The target was a helix-turn-helix domain from Eubacteriales: MAKVMVEVKQVDLKTFRQMFGIPEHTVQRWVHTKNFPAYKLGQKWYVDLKAFEKWRETEHANSYKYA

The starting antibody Fv had a heavy chain (HC) and a light chain (LC), each numbered sequentially: VH: QVQLQQSGAELSKPGASVKMSCKASGYIFTDHALHWIKQRPGQGLEWIGYIDAEEGAAEYNQNFKDKATLTADKSSSTAYMELSSLTSEDSAVYYCARFYYLYRYWGQGTTLTVSS VL: DIQLTQSPSSLAVSAGDNVTMSCKSSQSLAANSNGIYFFAWYQQKPGQSPKLLIYWASTLASGVPDRFTGSGSGTDFTLTISRVQVEDLAIYYCHQLLDPSTFGGGTKLEIK

Modelled complex:
Amino acid sequence: MAKVMVEVKQVDLKTFRQMFGIPEHTVQRWVHTKNFPAYKLGQKWYVDLKAFEKWRETEHANSYKYA
Amino acid sequence: QVQLQQSGAELSKPGASVKMSCKASGYIFTDHALHWIKQRPGQGLEWIGYIDAEEGAAEYNQNFKDKATLTADKSSSTAYMELSSLTSEDSAVYYCARFYYLYRYWGQGTTLTVSS
Amino acid sequence: DIQLTQSPSSLAVSAGDNVTMSCKSSQSLAANSNGIYFFAWYQQKPGQSPKLLIYWASTLASGVPDRFTGSGSGTDFTLTISRVQVEDLAIYYCHQLLDPSTFGGGTKLEIK
């Protein structure tokens, strides 16, 4: 897919949750998951949006095949 | 492919209650909040609230907290909205929707008609 | 609550015209710490669900023609459609995500 977000590469965790409607418990589990594309700069978490979209395609699509 | 499939049209009488559904597929249901939106004929869109399916917790627009009850069934990946004490003002199309940046994914809508 | 007021409420134009519609917020919508406005435009064609056109005030959603342009900040936001096509017949809604989330009343676009 062409990226729905081309100019913004990374966002803080609060913004990330607002973008995708992700509950706090989910995002806290995700940032502690080995391959989730987040990193900490100083005291704040950031999510790489492009990598997240790819992560979502491979991790969630493959694991959610019987909806 | 994220899909949100809503239950069929409802015809109800004033004072009754109705419960409608939104079945989600194509994503992990408990990872994303599911929103509900009301559209009256000719009156635009109103946000009702959202449901967090993992915790069963809902957040409501103040205008709807005495009207709507949001629930979810994790095992069937289905969200529900119950509307109580129906009046003609509740006649509308109701949508479920999910964010991808903002409301990218919408159900097809459930039409509720409350006839006097 | 933040009210969004859209204008005009309706308009009719000829195919090929350029169209501009306005959405005004009762309170200034500040960008968040990442410089992002949680503000969107939706298109709703007759008998269909709303469709996301523009998010973050000016970012075009995937699959939307580039003749749609969003702009603005603070209290004043604009949707522009260049070279309007017959299939653009719809009601257009603006939307802000601050709690509670609210929508504008809509602008109905008709093609003569």
């Amino acid at each position: 897919m062409a990226k729905v977000m081309v100019e913004v590469k990374q966002v803080d965790l609060k913004t990330f949750r607002q973008m995708f409607g992700i509950p706090e418990h989910t995002v806290q589990r995700w940032v502690h998951t080995k391959n989730f594309p987040a990193y900490k700069l100083g005291q704040k978490w950031y999510v790489d949006l492009k990598a997240f979209e790819k992560w979502r395609e491979t991790e969630h699509a493959n694991s959610y095949k019987y909806a | 492919q994220v899909q949100l499939q809503q239950s069929g049209a409802e015809l109800s009488k004033p004072g009754a209650s109705v419960k409608m559904s939104c079945k989600a597929s194509g994503y992990i249901f408990t990872d994303h909040a599911l929103h509900w939106i009301k559209q009256r004929p000719g009156q635009g869109l109103e946000w009702i609230g959202y449901i967090d399916a993992e915790e069963g917790a809902a957040e409501y627009n103040q205008n709807f907290k005495d009207k709507a009850t949001l629930t979810a069934d994790k095992s069937s990946s289905t969200a529900y909205m119950e509307l109580s004490s129906l009046t003609s003002e509740d006649s509308a199309v109701y949508y479920c929707a999910r964010f991808y940046y903002l409301y990218r994914y919408w159900g097809q809508g459930t039409t509720l008609t409350v006839s006097s | 609550d933040i009210q969004l007021t859209q204008s005009p409420s309706s308009l009719a134009v000829s195919a090929g015209d350029n169209v501009t519609m306005s959405c005004k917020s009762s309170q200034s919508l500040a960008a968040n710490s990442n410089g992002i406005y949680f503000f969107a435009w939706y298109q709703q064609k007759p008998g269909q669900s709303p469709k996301l056109l523009i998010y973050w005030a000016s970012t075009l959603a995937s699959g939307v023609p580039d003749r749609f342009t969003g702009s603005g900040s603070g209290t004043d936001f604009t949707l522009t459609i260049s070279r309007v096509q017959v299939e653009d017949l719809a009601i257009y809604y603006c939307h802000q995500l601050l709690d509670p989330s609210t929508f504008g009343g809509g602008t109905k676009l008709e093609i003569k």

All structures and effects of substitutions described here were predicted computationally, not measured.

## Variant 1: three loops

With HC Asp31Ile, HC Tyr100Thr and LC Asn34Lys, the modelled interface deteriorated sharply against the starting template, leaving no reliable pose. HC Asp31 had formed a salt bridge with target Arg29, HC Tyr100 had rested against target Phe20 and Arg56, and LC Asn34 had hydrogen-bonded to target Asp12 and Thr15. Disrupting any of these could have been responsible.

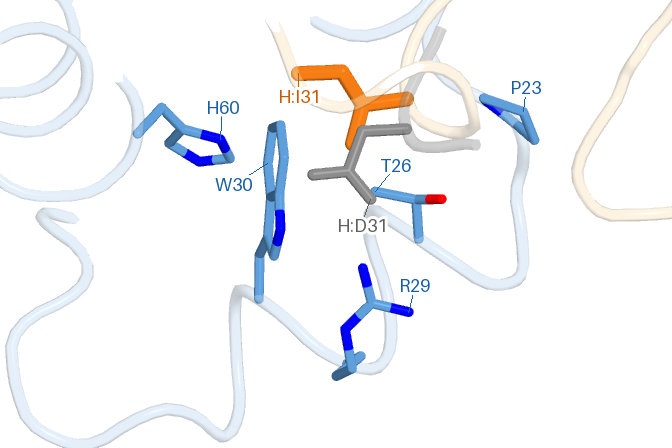
HC Asp31Ile overlaid on the template's pose near target Thr26, Arg29 and Trp30, with the old side chain gray, the new one orange and the target blue. Dashes in these pictures mark polar contacts in a single prediction; the text goes by what most predictions agree on, which may be fewer bonds.

## Variant 2: CDR-L1

LC Ile36Val made the modelled interface deteriorate. The isoleucine had touched target Val8 and Met19. Valine, one carbon shorter, may have covered this hydrophobic patch less well, though its placement was uncertain.

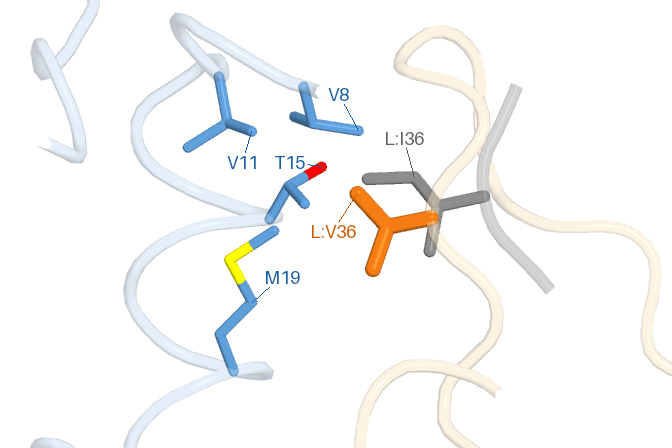
LC Ile36Val beside target Val8, Val11, Thr15 and Met19.

## Variant 3: both chains

Combining HC Ile28Thr, HC Tyr101Gly and LC Ile36Val improved the modelled interface, and this variant became the template. In CDR-H3, HC Tyr101 had contacted target Met19, Phe20 and Glu53. With glycine there, the backbone hydrogen bond moved from target Met19 to Phe20.

The antibody also shifted, bringing HC Val2 against target Glu59 and moving HC His32 from target Phe20 and Ile22 to Trp30. HC Thr28 gave up the contact with target Tyr64, while LC Val36 kept only target Met19. Removing the tyrosine ring may have let the loop settle differently, but no single substitution can be credited.

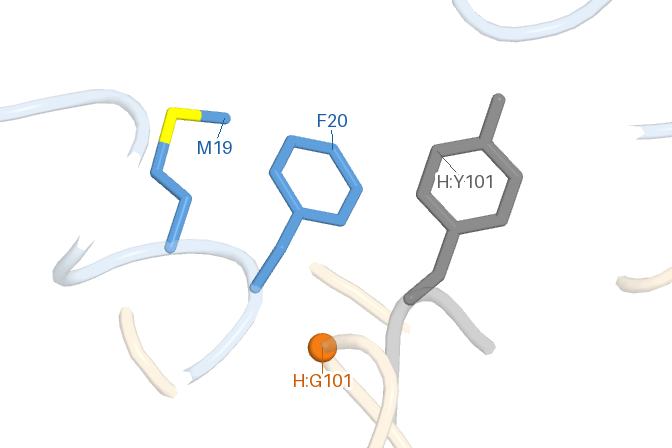
HC Tyr101Gly near target Met19 and Phe20, with the old binder overlaid on the new pose.

## Variant 4: CDR-H3

The modelled interface deteriorated greatly with HC Gly101Trp. Glycine had bonded backbone to backbone with target Phe20, and no dependable pose remained without it. That close approach probably left too little room for an indole ring.

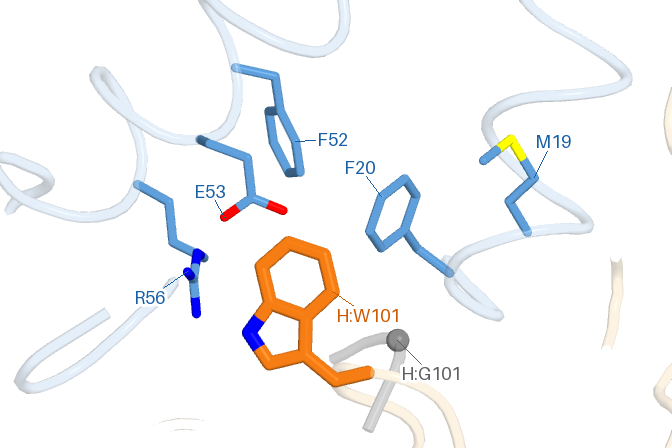
HC Gly101Trp among target Met19, Phe20, Glu53 and Arg56.

## Variant 5: CDR-L1

After LC Asn34Ala, the modelled interface deteriorated. Asparagine had leaned on target Val11, whereas alanine only grazed it and its neighbours. The pose shifted, adding LC hydrogen bonds to target Thr15 and Met19 but separating HC Val2 and Arg98 from target Glu59, and HC Tyr100 from target Trp30. Those distant losses apparently outweighed the gains.

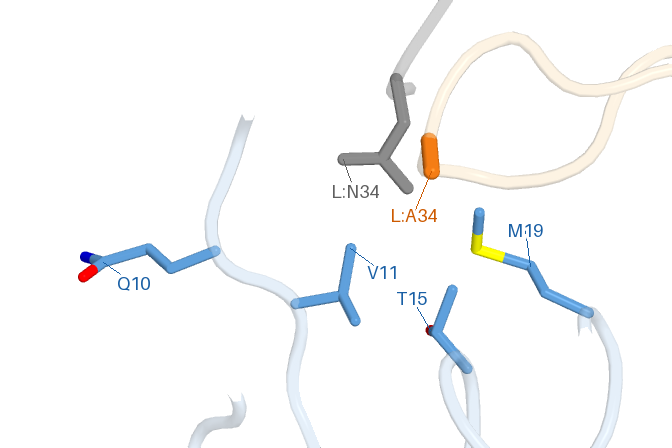
LC Asn34Ala near target Val11, Thr15 and Met19.

## Variant 6: three loops

HC Glu54Lys, HC Phe99Ile and LC Asn34Ala together caused a steep deterioration of the modelled interface. They reversed a charge beside target His25, removed a ring from target Phe20 and Gly21, and repeated the unfavorable alanine near target Val11. The pose was uncertain, and their effects could not be separated.

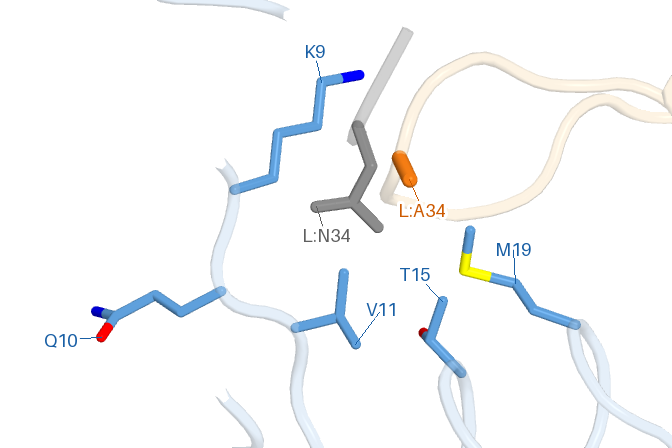
LC Asn34Ala with target Lys9, Val11, Thr15 and Met19.

## Variant 7: CDR-H1

HC Asp31Trp alone made the modelled interface deteriorate severely. Aspartate had contacted target Thr26 and paired with the positive charge of target Arg29. The bulky, neutral tryptophan found no settled position, suggesting that charge, compactness or both mattered here.

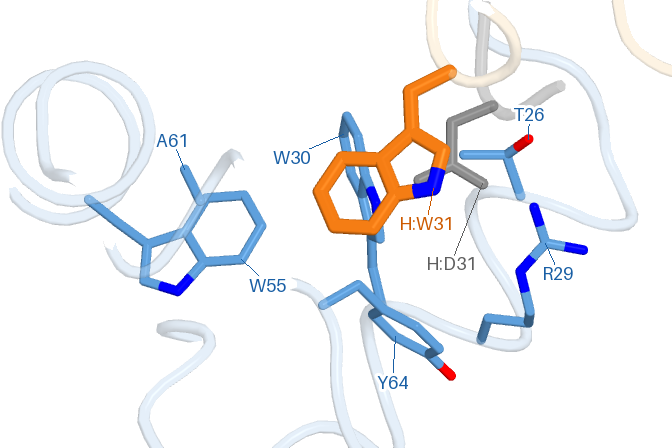
HC Asp31Trp beside target Thr26, Arg29 and Trp30.

## Variant 8: neighbouring aromatics

The modelled interface deteriorated sharply with HC Phe99His and HC Tyr100Gln, and the pose became unreliable. In the template, HC Phe99 lay against target Phe20 and Gly21. HC Tyr100 nestled among target Phe20, Ile22, Trp30 and Phe52 and hydrogen-bonded to target His60 and the Arg56 backbone. Smaller, more polar residues probably suited this largely hydrophobic surface poorly.

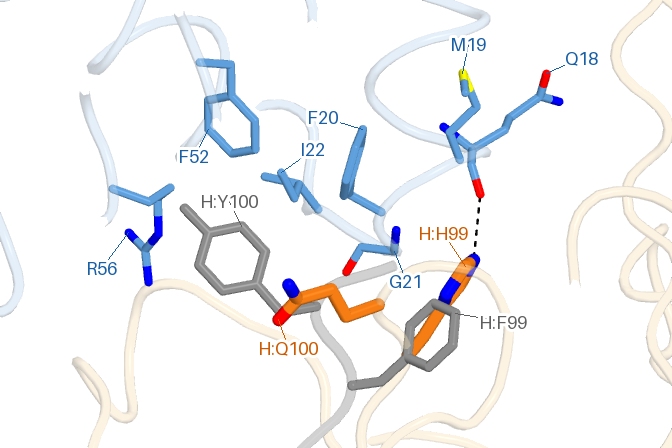
HC Phe99His and Tyr100Gln near target Phe20, Gly21, Ile22 and Phe52.

## Variant 9: the same pair

Pairing HC Phe99Ile with HC Tyr100Phe also brought a large deterioration in the modelled interface. Both replacements were hydrophobic, yet no clear pose emerged. The cause could have been the missing ring over target Gly21, the missing hydroxyl near target His60, or both.

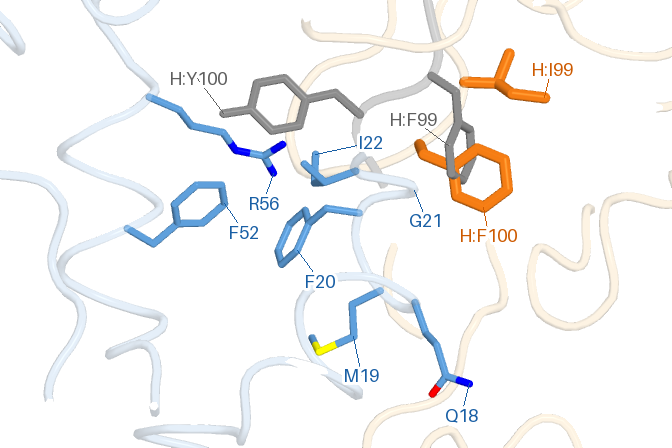
HC Phe99Ile and Tyr100Phe overlaid on the template's pose near target Phe20, Gly21 and Arg56.

## Variant 10: two HC loops

With HC Asp31Val and HC Gly101Arg, the modelled interface deteriorated greatly and the antibody could not be placed reliably. Valine could not form the salt bridge to target Arg29, and arginine may have crowded the backbone contact with target Phe20.

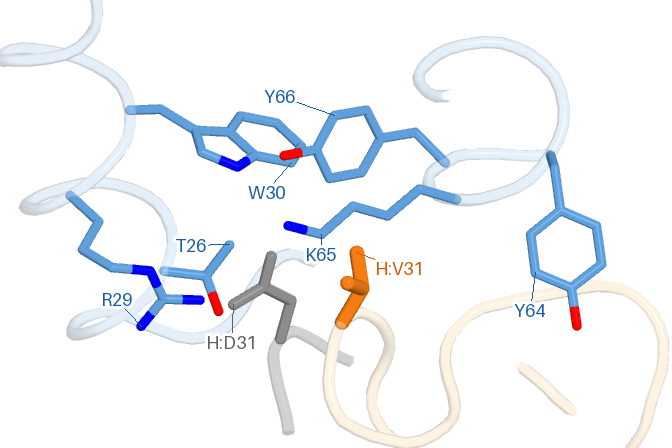
HC Asp31Val near target Thr26, Arg29 and Trp30.

## Variant 11: polar replacements

HC Asp31Ser plus HC Tyr100Gln made the modelled interface deteriorate steeply, with no trustworthy pose. Serine was small and polar but offered target Arg29 no charge, while glutamine lacked the ring that had fitted among the target's aromatics. Either loss might have sufficed.

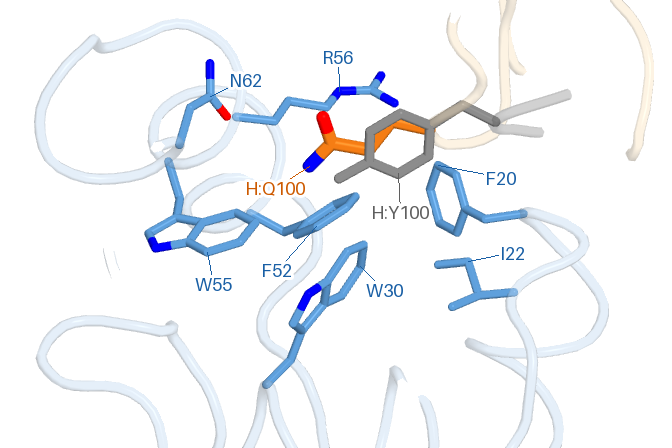
HC Tyr100Gln among target Phe20, Ile22, Trp30 and Phe52.

## Variant 12: CDR-H1 and CDR-H2

A severe deterioration of the modelled interface followed HC Asp31His, HC Asp52Gln and HC Glu54Ser. Three acidic groups disappeared: the partner of target Arg29 and two beside target His25, to which HC Asp52 had hydrogen-bonded. Poorer charge matching was a plausible cause, although the new pose was unresolved.

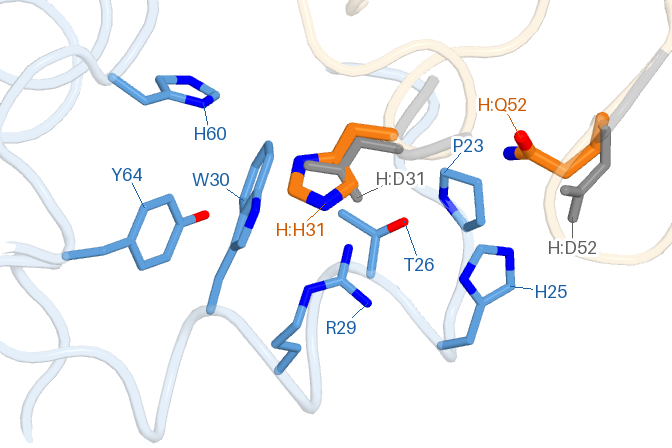
HC Asp31His and Asp52Gln overlaid on the template's pose near target His25, Thr26 and Arg29.

## Variant 13: CDR-H1 and CDR-L1

The modelled interface deteriorated heavily with HC Gly26Ser, LC Asn34Thr and LC Phe38Leu. HC Gly26 had only brushed target Glu59, LC Asn34 had touched target Val11, and LC Phe38 had covered target Gln18 and Met19. Lost aromatic packing or backbone flexibility may have contributed, but there was no firm pose to inspect.

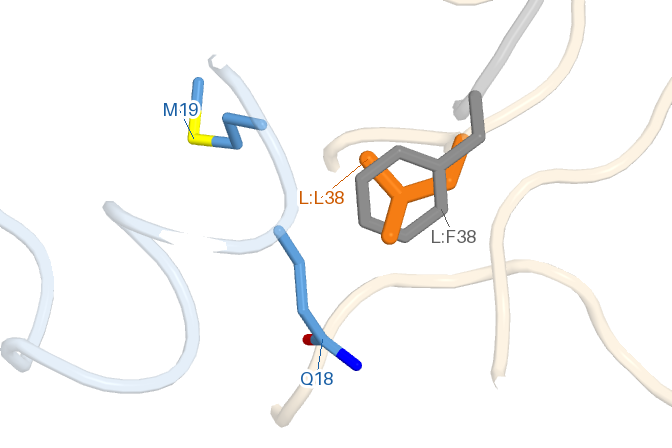
LC Phe38Leu beside target Gln18 and Met19.

## Variant 14: CDR-H1

HC Ala33Asn improved the modelled interface and joined the template. Alanine had made no consistent contact in the preceding template, whereas asparagine hydrogen-bonded to the backbone of target Gly21. Its longer, polar side chain likely supplied a partner for this exposed loop backbone.

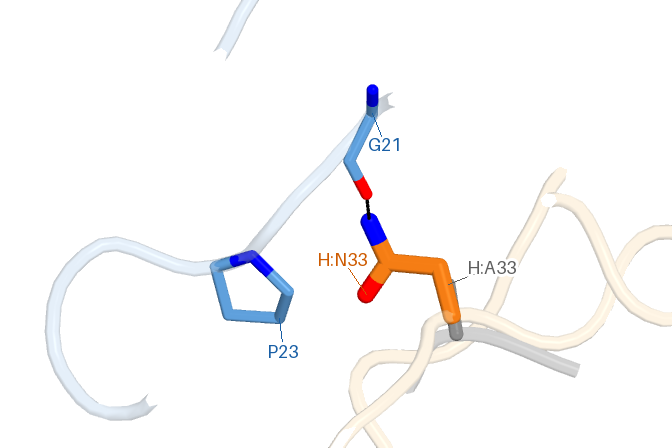
HC Ala33Asn near target Gly21 and Pro23.

## Variant 15: the adjacent histidine

With HC His32Tyr, the modelled interface deteriorated sharply. Both rings contacted target Trp30, but the pose shifted and HC Tyr100 lost its backbone hydrogen bond with target Arg56. The larger ring may have disturbed the fit of the surrounding residues.

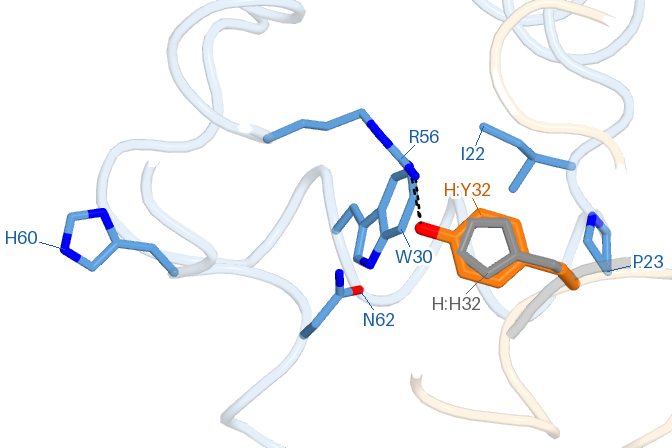
HC His32Tyr near target Ile22, Trp30 and Arg56.

## Variant 16: two CDR-L1 positions

The modelled interface improved with LC Ala31Asn and LC Asn34Ser, and both were carried forward. LC Asn31 hydrogen-bonded to target Gln18, where alanine had made no lasting contact. LC Ser34 touched target Met19 instead of Val11, and LC Ser33 came to rest against target Thr15. The loop seemed to fit this target helix better, though neither substitution was tested alone.

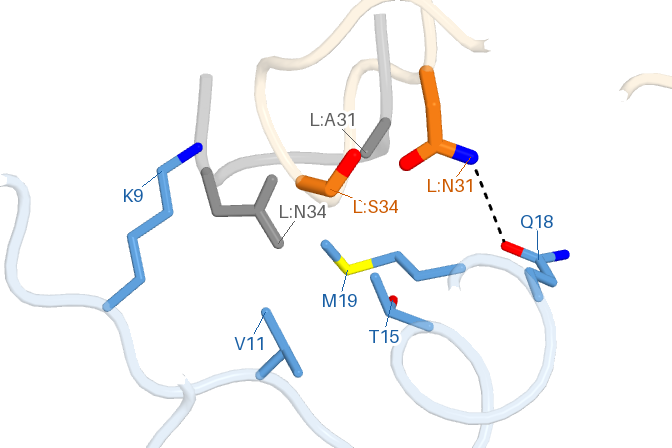
LC Ala31Asn and Asn34Ser near target Val11, Thr15, Gln18 and Met19.

## Variant 17: CDR-H3

On its own, HC Phe99Ile made the modelled interface deteriorate greatly, leaving the pose undefined. Phenylalanine had lain against target Gly21, and a flat ring probably covered that bare backbone better than a branched side chain could. This substitution might therefore also have accounted for variants 6 and 9.

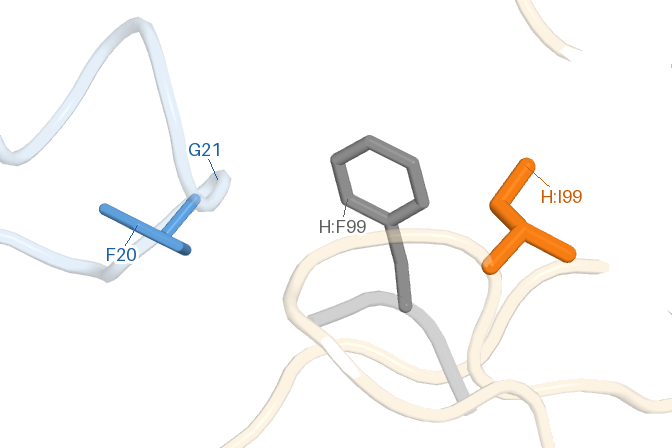
HC Phe99Ile overlaid on the template's pose beside target Phe20 and Gly21.

## Variant 18: a ring and a charge

Combining HC His32Tyr with LC Ser33Glu caused a large deterioration of the modelled interface. Tyrosine reached target Ile22 as well as Trp30, but HC Asp31 lost its contacts with target Trp30, and HC Val2 left target Glu59. The glutamate still touched target Thr15 but sat near the similarly charged target Asp12. Repulsion may have contributed, although the tyrosine had already been damaging alone.

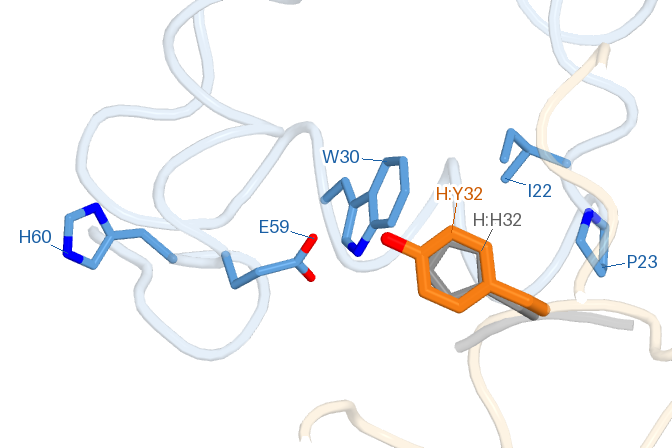
HC His32Tyr near target Ile22, Trp30 and Glu59.

## What the predictions favor

Variant 16 was the best design overall, carrying HC Ile28Thr, Ala33Asn and Tyr101Gly with LC Ala31Asn, Asn34Ser and Ile36Val. Its modelled interface was greatly improved over the start and was predicted with moderate confidence.

Final sequence: VH: QVQLQQSGAELSKPGASVKMSCKASGYTFTDHNLHWIKQRPGQGLEWIGYIDAEEGAAEYNQNFKDKATLTADKSSSTAYMELSSLTSEDSAVYYCARFYGLYRYWGQGTTLTVSS VL: DIQLTQSPSSLAVSAGDNVTMSCKSSQSLANNSSGVYFFAWYQQKPGQSPKLLIYWASTLASGVPDRFTGSGSGTDFTLTISRVQVEDLAIYYCHQLLDPSTFGGGTKLEIK

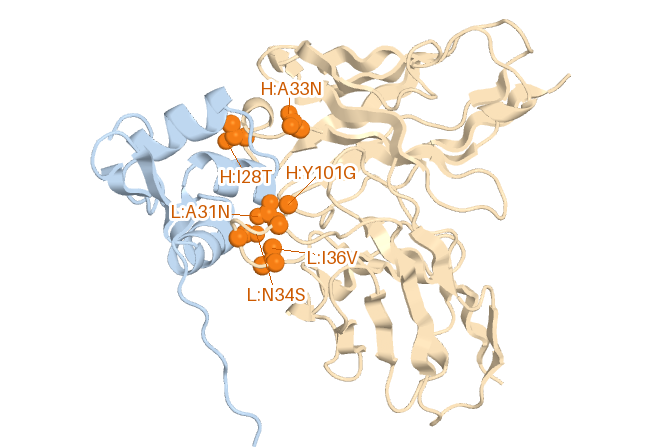
The final complex, with the target pale blue, the binder pale orange and side chains that differ from the start as orange spheres.

The predictions favored a CDR-H3 with two aromatics followed by glycine: HC Phe99 over target Gly21, HC Tyr100 among target Phe20, Ile22, Trp30 and Phe52, and HC Gly101 bonded to the backbone of target Phe20. The case for HC Tyr100 rested mainly on its contacts, since it was never changed alone.

Around that core, they favored complementary charges and polar groups: HC Asp31 opposite target Arg29, HC Arg98 opposite target Glu59, and acidic HC Asp52, Glu54 and Glu55 around target His25. Small polar residues at LC 31, 33 and 34 suited the target helix from Thr15 to Met19, with aromatic LC Phe38 and Trp56 covering target Met19. Asparagine at HC 33 also helped, although its bond to target Gly21 was not a steady feature of the final model.

The clearest things to avoid were tryptophan at HC 31 or 101, tyrosine at HC 32, isoleucine at HC 99 and, less severely, alanine at LC 34. More tentatively, the predictions argued against placing a negative charge near target Asp12.